Substitutions in a minibinder against the flagellar protein FliJ

The starting design is an 83-residue minibinder that lays its second and third helices against a helical face of the flagellar protein FliJ from Lachnospiraceae. Every structure and every change in binding described here is computed, not measured.

Target: MAKFVYRMQNILNIKQKLETQAKMTYSLANQKYLEQQKILQEYMVRRVGYEQHWKKLMQGNLNLQEVEHARADVNAMKTIVRRQMVEVHKAEKELEDARNRLKTVMQERKVQEKLREKAFEEFKQELAEAETKEIDELVSYTYNKGEQGE

Starting design: MTLEESREKVELLERKIGQLEEIRDRARAEGRTEKAADAAQIIFFAKWVAQMIKDNPDAKGEQADELRLSVEVVVGFYELLAS

Predicted structure:
């Protein structure tokens, strides 16, 4: 009984390994992106609170020390938010790159799997044709033997 | 959050984003670069919140509470900049 041996199996195995690695990189980049988003949310909550507090102090009886302290807090939070927005953009870019790499590696692996499927179908066709020849030869031999044995 | 609440919050955010973009553009035209930068930061945050709600339209528990708070933050910043 003939067995199917795929000549390019090592290449398919490499593509499958690259796909697994790309999936891990994507998962880690996604986790990092979500973490940076959460940090930004926390900073924005703090910033709006500081700005509302500062505005409230400006509307009441003015205490110059309190007003200046509140103003400094608002300015510090604006800087912190700006820096965190950069970190979110960096993580988003890394995630986009990981997603694109994963898509490419998955496509390459799918091509290699399709090539193996084609090779296997060709192998099955060749096997079926070989079996048909054996049957035809047997029938011809049996028919000729029956005529001679007459 | 129900799917109806999620749609309402996204629609509210999209309206606020448009209003903030008008504030940003007017501030730029008037040479008020700091106000324009503030508006741009809030627009970035609002778009992020809108996307998070679209990605989690049935959010529950703490996640839902955090998304609702973020919507309130956007509205609060809009009121501060519009005043």
């Amino acid at each position: 009984m003939a067995k199917f041996v795929y000549r390019m199996q090592n290449i398919l195995n490499i593509k499958q390994k690259l796909e697994t690695q790309a999936k891990m990189t994507y998962s880690l980049a996604n986790q990092k992106y979500l973490e940076q988003q959460k940090i930004l949310q926390e900073y924005m909550v703090r910033r709006v609170g500081y700005e509302q507090h500062w505005k409230k102090l400006m509307q009441g009886n003015l205490n110059l020390q309190e007003v200046e302290h509140a103003r400094a807090d608002v300015n510090a939070m604006k800087t912190i938010v700006r820096r965190q927005m950069v970190e979110v953009h960096k993580a988003e870019k890394e995630l986009e790159d990981a997603r694109n790499r994963l898509k490419t590696v998955m496509q390459e692996r799918k091509v290699q799997e399709k090539l193996r499927e084609k090779a296997f179908e060709e192998f099955k066709q060749e096997l079926a044709e070989a079996e048909t020849k054996e049957i035809d030869e047997l029938v011809s031999y049996t028919y000729n033997k029956g005529e001679q044995g007459e | 959050m129900t799917l109806e609440e999620s749609r309402e919050k996204v629609e509210l955010l999209e309206r606020k984003i448009g209003q903030l973009e008008e504030i940003r553009d007017r501030a730029r035209a008037e040479g008020r670069t700091e106000k324009a930068a503030d508006a741009a930061q809030i627009i970035f945050f609002a778009k992020w919140v809108a996307q998070m709600i679209k990605d989690n339209p049935d959010a529950k528990g703490e996640q839902a509470d955090e998304l609702r708070l973020s919507v309130e933050v956007v509205v609060g910043f809009y009121e501060l900049l519009a005043s």

On the binder's second helix, D38 pairs with target R47 and K78, while Q41 hydrogen bonds to that same arginine. Binder F44, F45 and W48 cover a patch that includes target Q37, L40, M44 and M85. From the third helix, L69, V73 and F77 line a nonpolar strip formed by target M44, V45 and V48. Each round alters the template, meaning the best binder so far, and is judged against it.

The first round makes M52->Q on the second helix, where methionine only grazes target Q37. Does this make a weaker binder in the prediction? Not weaker; far stronger, in fact, and it becomes the template. The glutamine finds no lasting partner, but binder L80 gains contact with target E51 and Q52 as binder F77 leaves target E51. The benefit may be indirect, since the local contacts do not explain it.

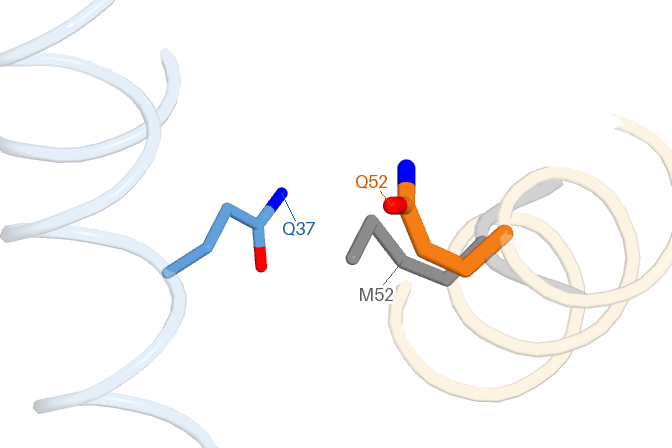
M52->Q beside target Q37, with the old side chain gray, the new one orange and the target's residues blue. The close-ups each come from a single predicted structure, whose polar contacts are dashed; the discussion ignores those that don't recur across predictions.

Binder E66, on the third helix, has a backbone hydrogen bond with target Q41. If we swap in E66->Y, does the predicted hold change? Yes, it loosens greatly. Tyrosine rests against target Q41 without that bond, suggesting that a ring is a poor trade at this polar site.

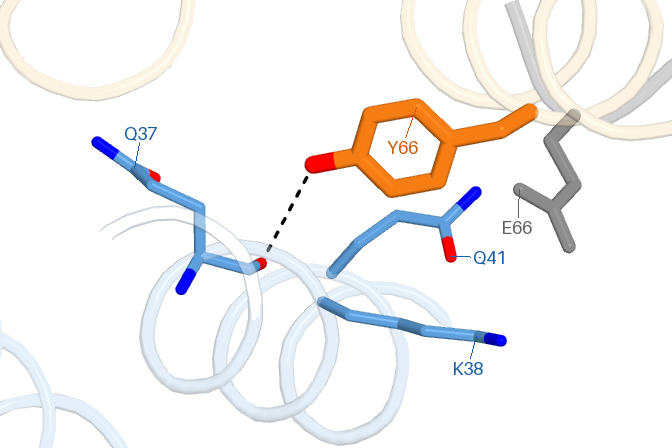
E66->Y with target Q37, K38 and Q41.

Binder F45 sits against target L40, Q41 and M44. Is F45->Y predicted to bind better, worse or the same? Worse. Tyrosine keeps target L40 and M44 but loses the glutamine, and binder F44 parts from target V88 and H89. The added hydroxyl probably suits this largely nonpolar patch poorly.

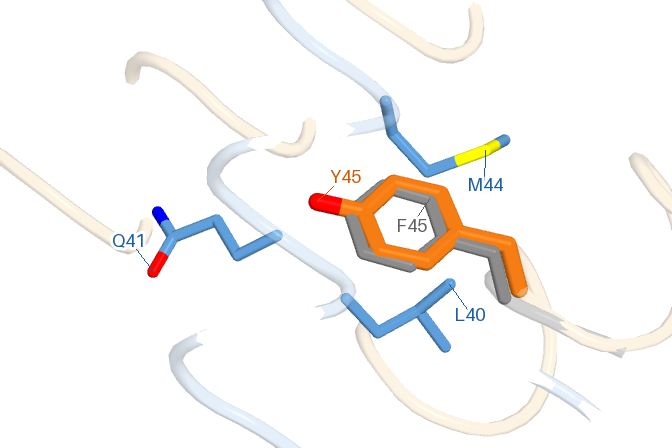
F45->Y with target L40, Q41 and M44.

Binder Q41 bonds to target R47 and touches target M85, while binder E66 has its backbone bond with target Q41. Would Q41->D/E66->R weaken predicted binding? Yes, it is weaker. The aspartate forms salt bridges with target R47 and R82, but the new arginine lies near target K38. Repulsion there may outweigh the gain, though neither substitution is tested alone.

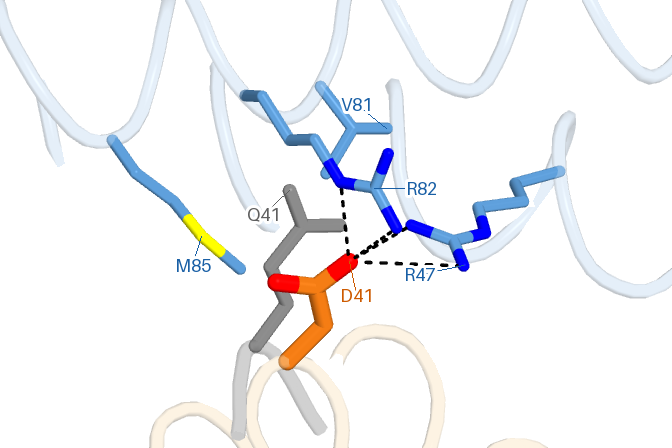
Q41->D with target R47, V81, R82 and M85.

Binder D38 bridges to target R47 and K78, and binder F77 lies on target M44, R47 and V48. With D38->E/F77->I, does the modelled binder hold on any differently? Yes, far less well. Glutamate keeps the bridges, but isoleucine misses target R47, and binder L80 and S83 both lose target K55. Removing the ring may unsettle that end of the binder, although the glutamate could share the blame.

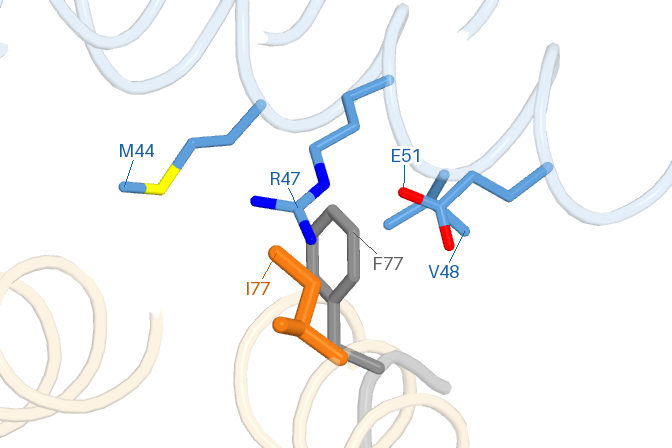
F77->I with target M44, R47, V48 and E51.

F45->V/G76->T replaces the ring over target L40, Q41 and M44, along with a third-helix glycine that skims target V48 and Q52. Is the prediction better, worse or unchanged? Far worse. The binder cannot be placed reliably, so there are no new contacts to read. Valine may leave a hollow, and both new residues are beta-branched, which helices tend to disfavor.

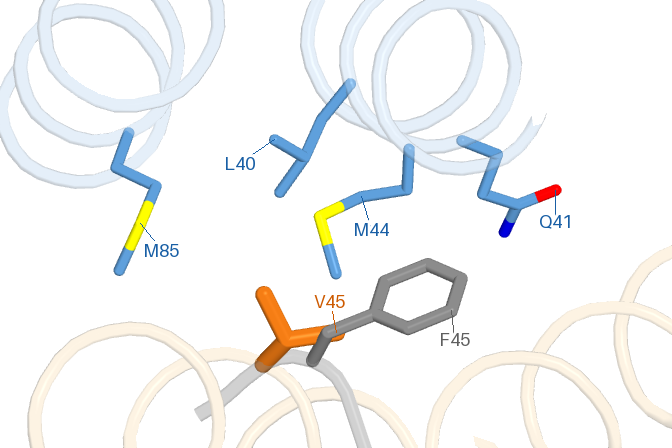
F45->V with target L40, Q41, M44 and M85.

Binder F45 and F77 both press against target M44. Might F45->R/F77->W make a weaker binder? Yes, a far weaker one is predicted, with no dependable binding position. A charge in the nonpolar patch, an oversized ring, or both could be responsible.

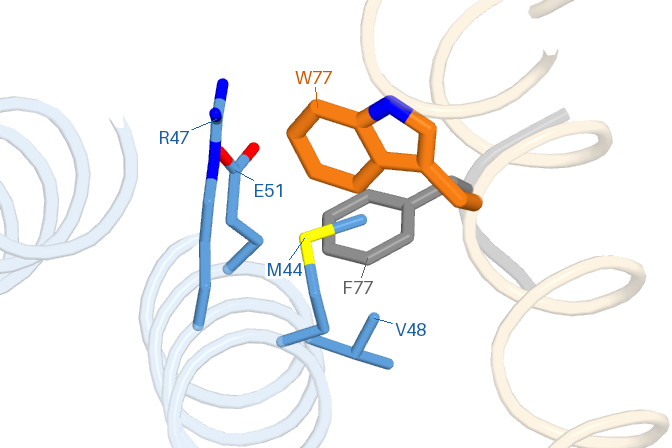
F77->W with target M44, R47, V48 and E51.

Binder I42 just brushes target M44, beside the patch that binder F45 covers. Does I42->E/F45->Y alter the predicted grip? Yes, it falls sharply, and the placement becomes uncertain. Tyrosine alone costs less, so the glutamate seems to add harm, perhaps by bringing charge to a greasy surface.

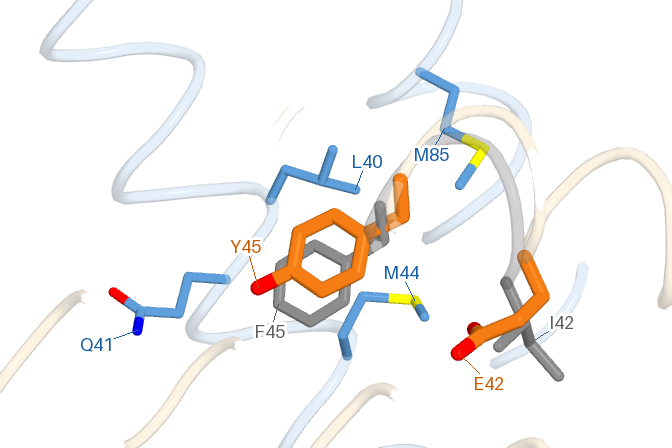
I42->E/F45->Y with target L40, Q41, M44 and M85.

Late in the third helix, binder L80 nestles against target E51, Q52 and K55. Should we expect L80->Y to bind better, worse or the same? Far worse, by the prediction. No trustworthy arrangement emerges, possibly because a long, rigid ring cannot fit where leucine does.

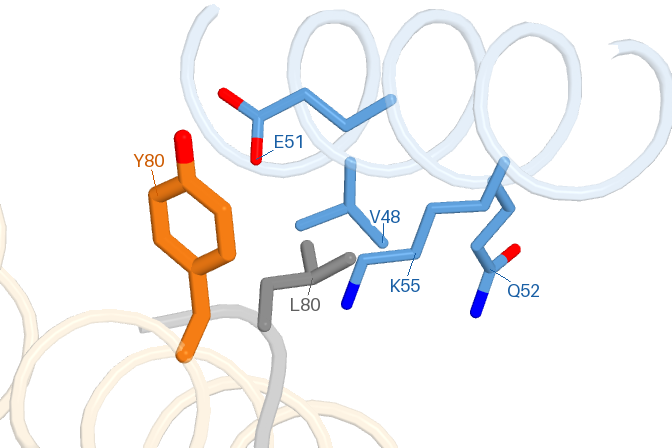
L80->Y with target V48, E51, Q52 and K55.

Binder D38 and Q41 both engage target R47, by salt bridge and hydrogen bond respectively. Is D38->E/Q41->M a weaker binder in the model? Yes, by a wide margin. Glutamate preserves the bridges, and methionine lies against target M44, V81 and M85, but the hydrogen bond is gone and binder V73 loses target V48. The missing bond may matter, yet both rounds containing D38->E fare badly, so the cause stays open.

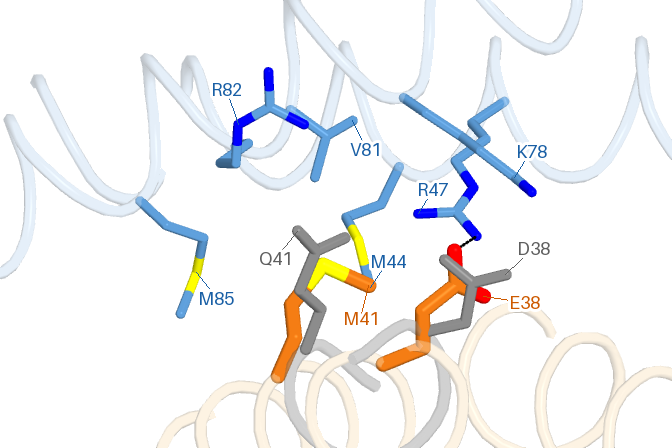
D38->E/Q41->M with target M44, R47, K78, V81, R82 and M85.

Q41->D/G76->A changes the glutamine touching target R47 and M85 and the glycine near target V48 and Q52. Does the computed hold differ? Not really, and the template stays. The aspartate bridges to target R47 and R82, binder E34 and D38 also pair with target R82, and binder E62 pairs with target K38. Alanine hardly reaches the target. Extra salt bridges may earn little because charged groups must shed water to form them.

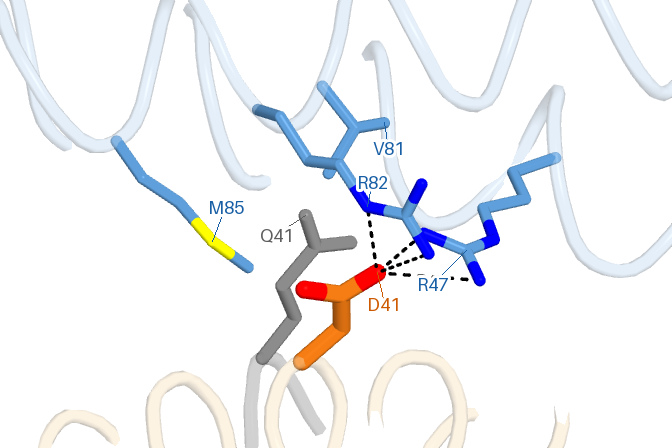
Q41->D with target R47, V81, R82 and M85.

Consider L80->F, at the leucine resting on target E51, Q52 and K55. Is predicted binding better, worse or level? Far worse, with no reliable placement. Phenylalanine lacks tyrosine's hydroxyl, so the aromatic ring itself is the likely trouble in both cases.

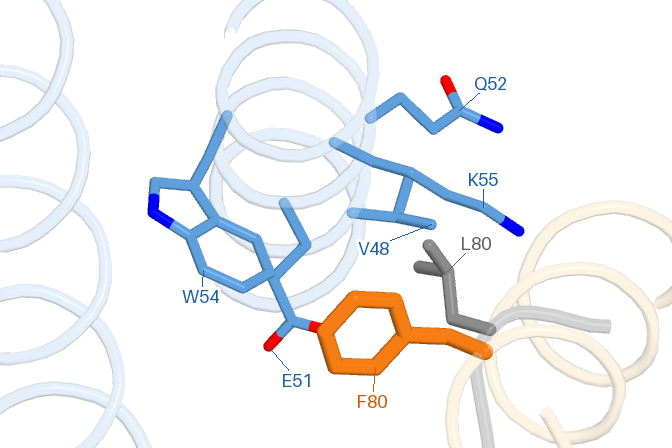
L80->F with target V48, E51, Q52, W54 and K55.

On the second helix, binder E34 has no consistent partner, while D38 pairs with target R47 and K78. Would E34->D/D38->K leave predicted binding weaker? Yes, much weaker, and the complex is left uncertain. A lysine facing positive target residues is the natural suspect, though this pair does not isolate it.

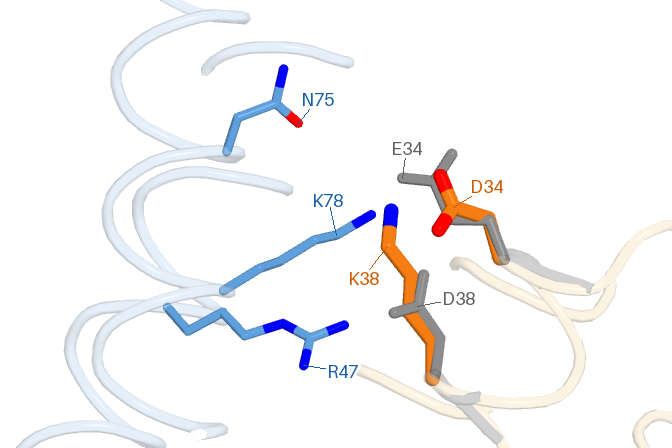
E34->D/D38->K laid onto the earlier design's pose, with target R47, N75 and K78.

Binder W48 leans on target Q37, and binder G76 lies at the fringe of target V48 and Q52. If we swap in W48->L/G76->A, does the predicted hold change? Yes, it improves, and both substitutions enter the template. Leucine still touches target Q37, which now hydrogen bonds to binder Q52, though binder F44 loses target H89 and binder L80 loses target E51. The smaller leucine may make room for that bond, while alanine, still scarcely in contact, may steady its helix.

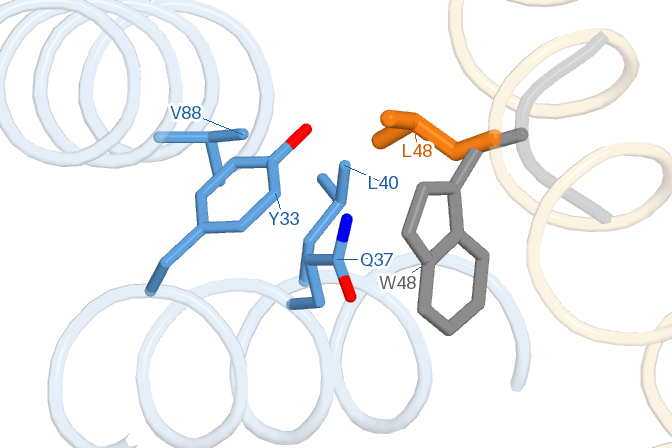
W48->L with target Y33, Q37, L40 and V88.

In this template, binder E34 bridges to target K78, and binder F44 covers target L40, M85 and V88. Is E34->K/F44->W predicted to be better, worse or the same? About the same, so it is not kept. The bridge disappears, tryptophan covers the same patch, and binder L80 regains target E51. That outlying bridge seems dispensable.

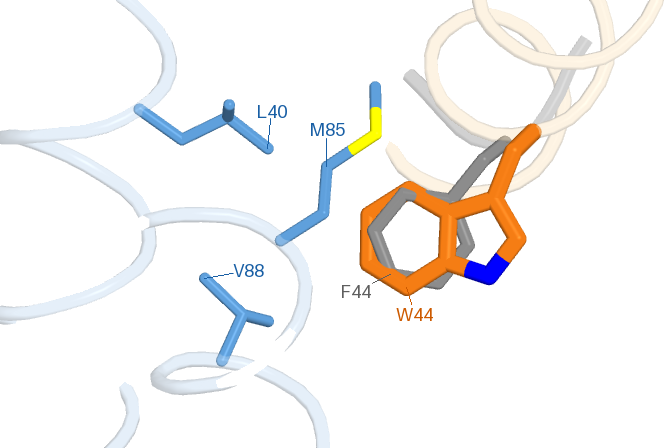
F44->W with target L40, M85 and V88.

Binder F45 still rests on target L40, Q41 and M44. Does F45->W weaken the modelled binding? Not weaker, just about equivalent. Tryptophan keeps those partners and binder L80 picks up target E51, while binder V73 loses target M44 and V45. A larger ring apparently fits, so size alone is unlikely to explain tyrosine's result.

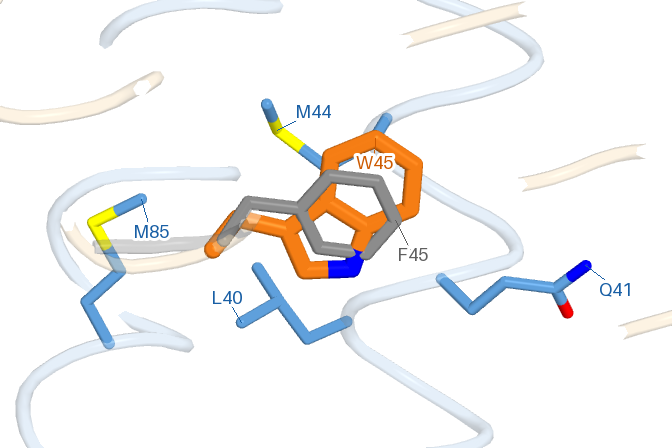
F45->W with target L40, Q41, M44 and M85.

Binder A76 skims target V48 and Q52, and binder L80 touches the latter. With A76->G/L80->I, is the predicted grip any different? Not really. Glycine remains marginal, and isoleucine shifts to target E51. The site seems to accept either aliphatic side chain, unless the two substitutions offset each other.

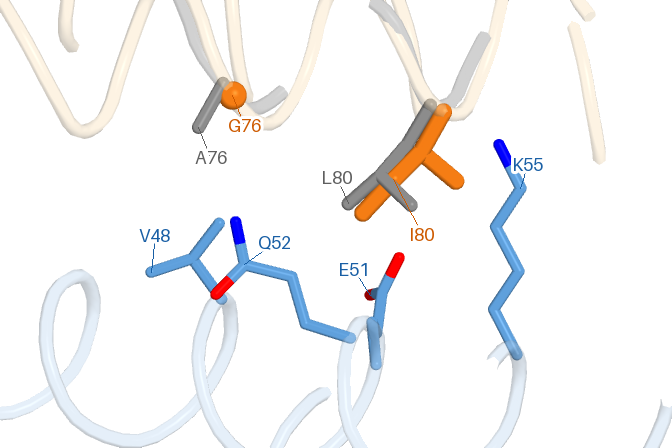
A76->G/L80->I with target V48, E51, Q52 and K55.

Binder S70, on the third helix, only just reaches target Q41. Does S70->R come out better, worse or the same in predicted binding? Worse. Arginine lies against target Q41 and hydrogen bonds to it, and binder Q52 switches there from target Q37. Binder F45 loses target L40, and binder E66 loses its bridge to target K38. The new contact probably costs more in disturbed neighbors than it earns.

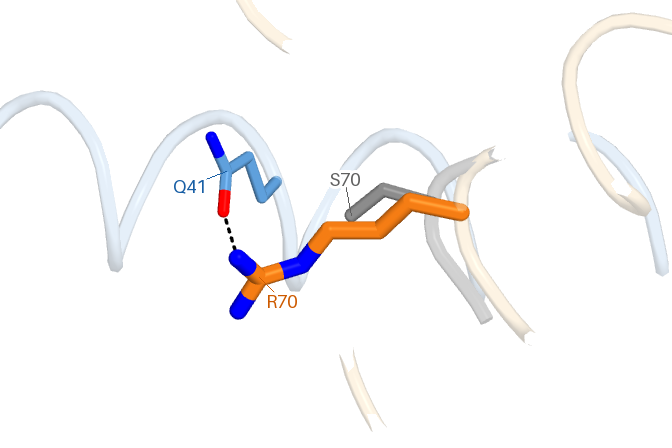
S70->R with target Q41.

F44->W alone enlarges the ring over target L40, M85 and V88. Is the binder expected to be weaker? No, roughly equivalent, and the template stands. Tryptophan keeps the same partners, and binder L80 again meets target E51. Phenylalanine seems large enough already, and the earlier E34->K now looks close to neutral too.

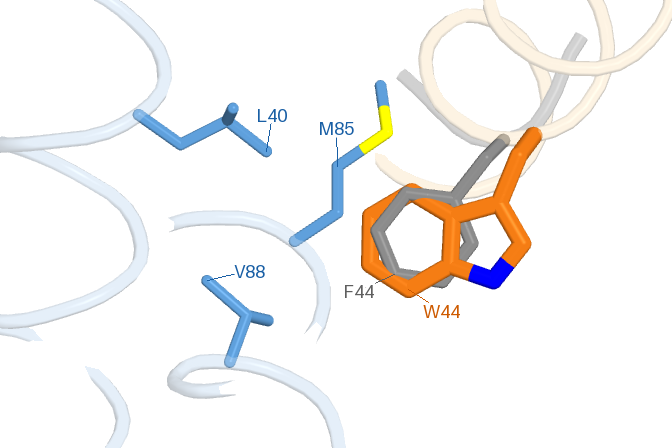
F44->W with target L40, M85 and V88.

The best design overall carries W48->L/M52->Q/G76->A and is predicted to bind far better than the start, with a confidently modelled interface.

Final design: MTLEESREKVELLERKIGQLEEIRDRARAEGRTEKAADAAQIIFFAKLVAQQIKDNPDAKGEQADELRLSVEVVVAFYELLAS

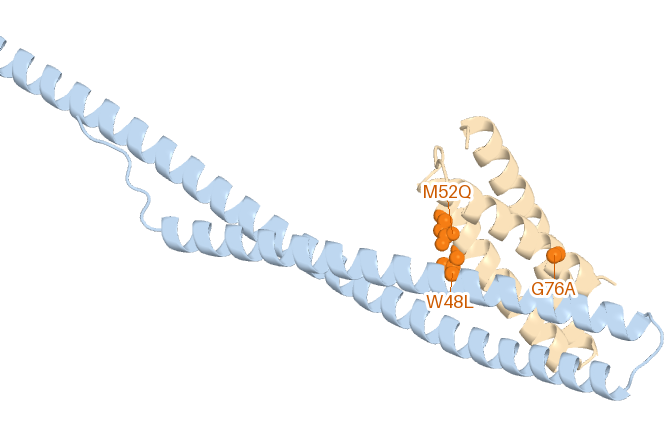
The final complex, with the target pale blue, the binder pale orange and the side chains that differ from the start as orange spheres.

What, then, does this target want? The predictions favor a nonpolar center over target L40, M44, V45, V48 and M85, supplied by phenylalanine or tryptophan at binder positions 44 and 45, together with L69, V73 and F77. Around it, they favor binder D38 facing target R47 and K78, a polar partner for that arginine at binder position 41, and binder E66 near target K38. Binder L48 and Q52 suit target Q37, while binder position 76 does well with a small residue and position 80 with leucine or perhaps isoleucine.

On the binder, the predictions disfavor aromatic rings at 80, tyrosine at 45 or 66, and arginine at 70. Less certainly, because these substitutions come in pairs, they also discourage charge at 42 or 45, valine at 45, positive charge at 66, and replacing D38 or F77.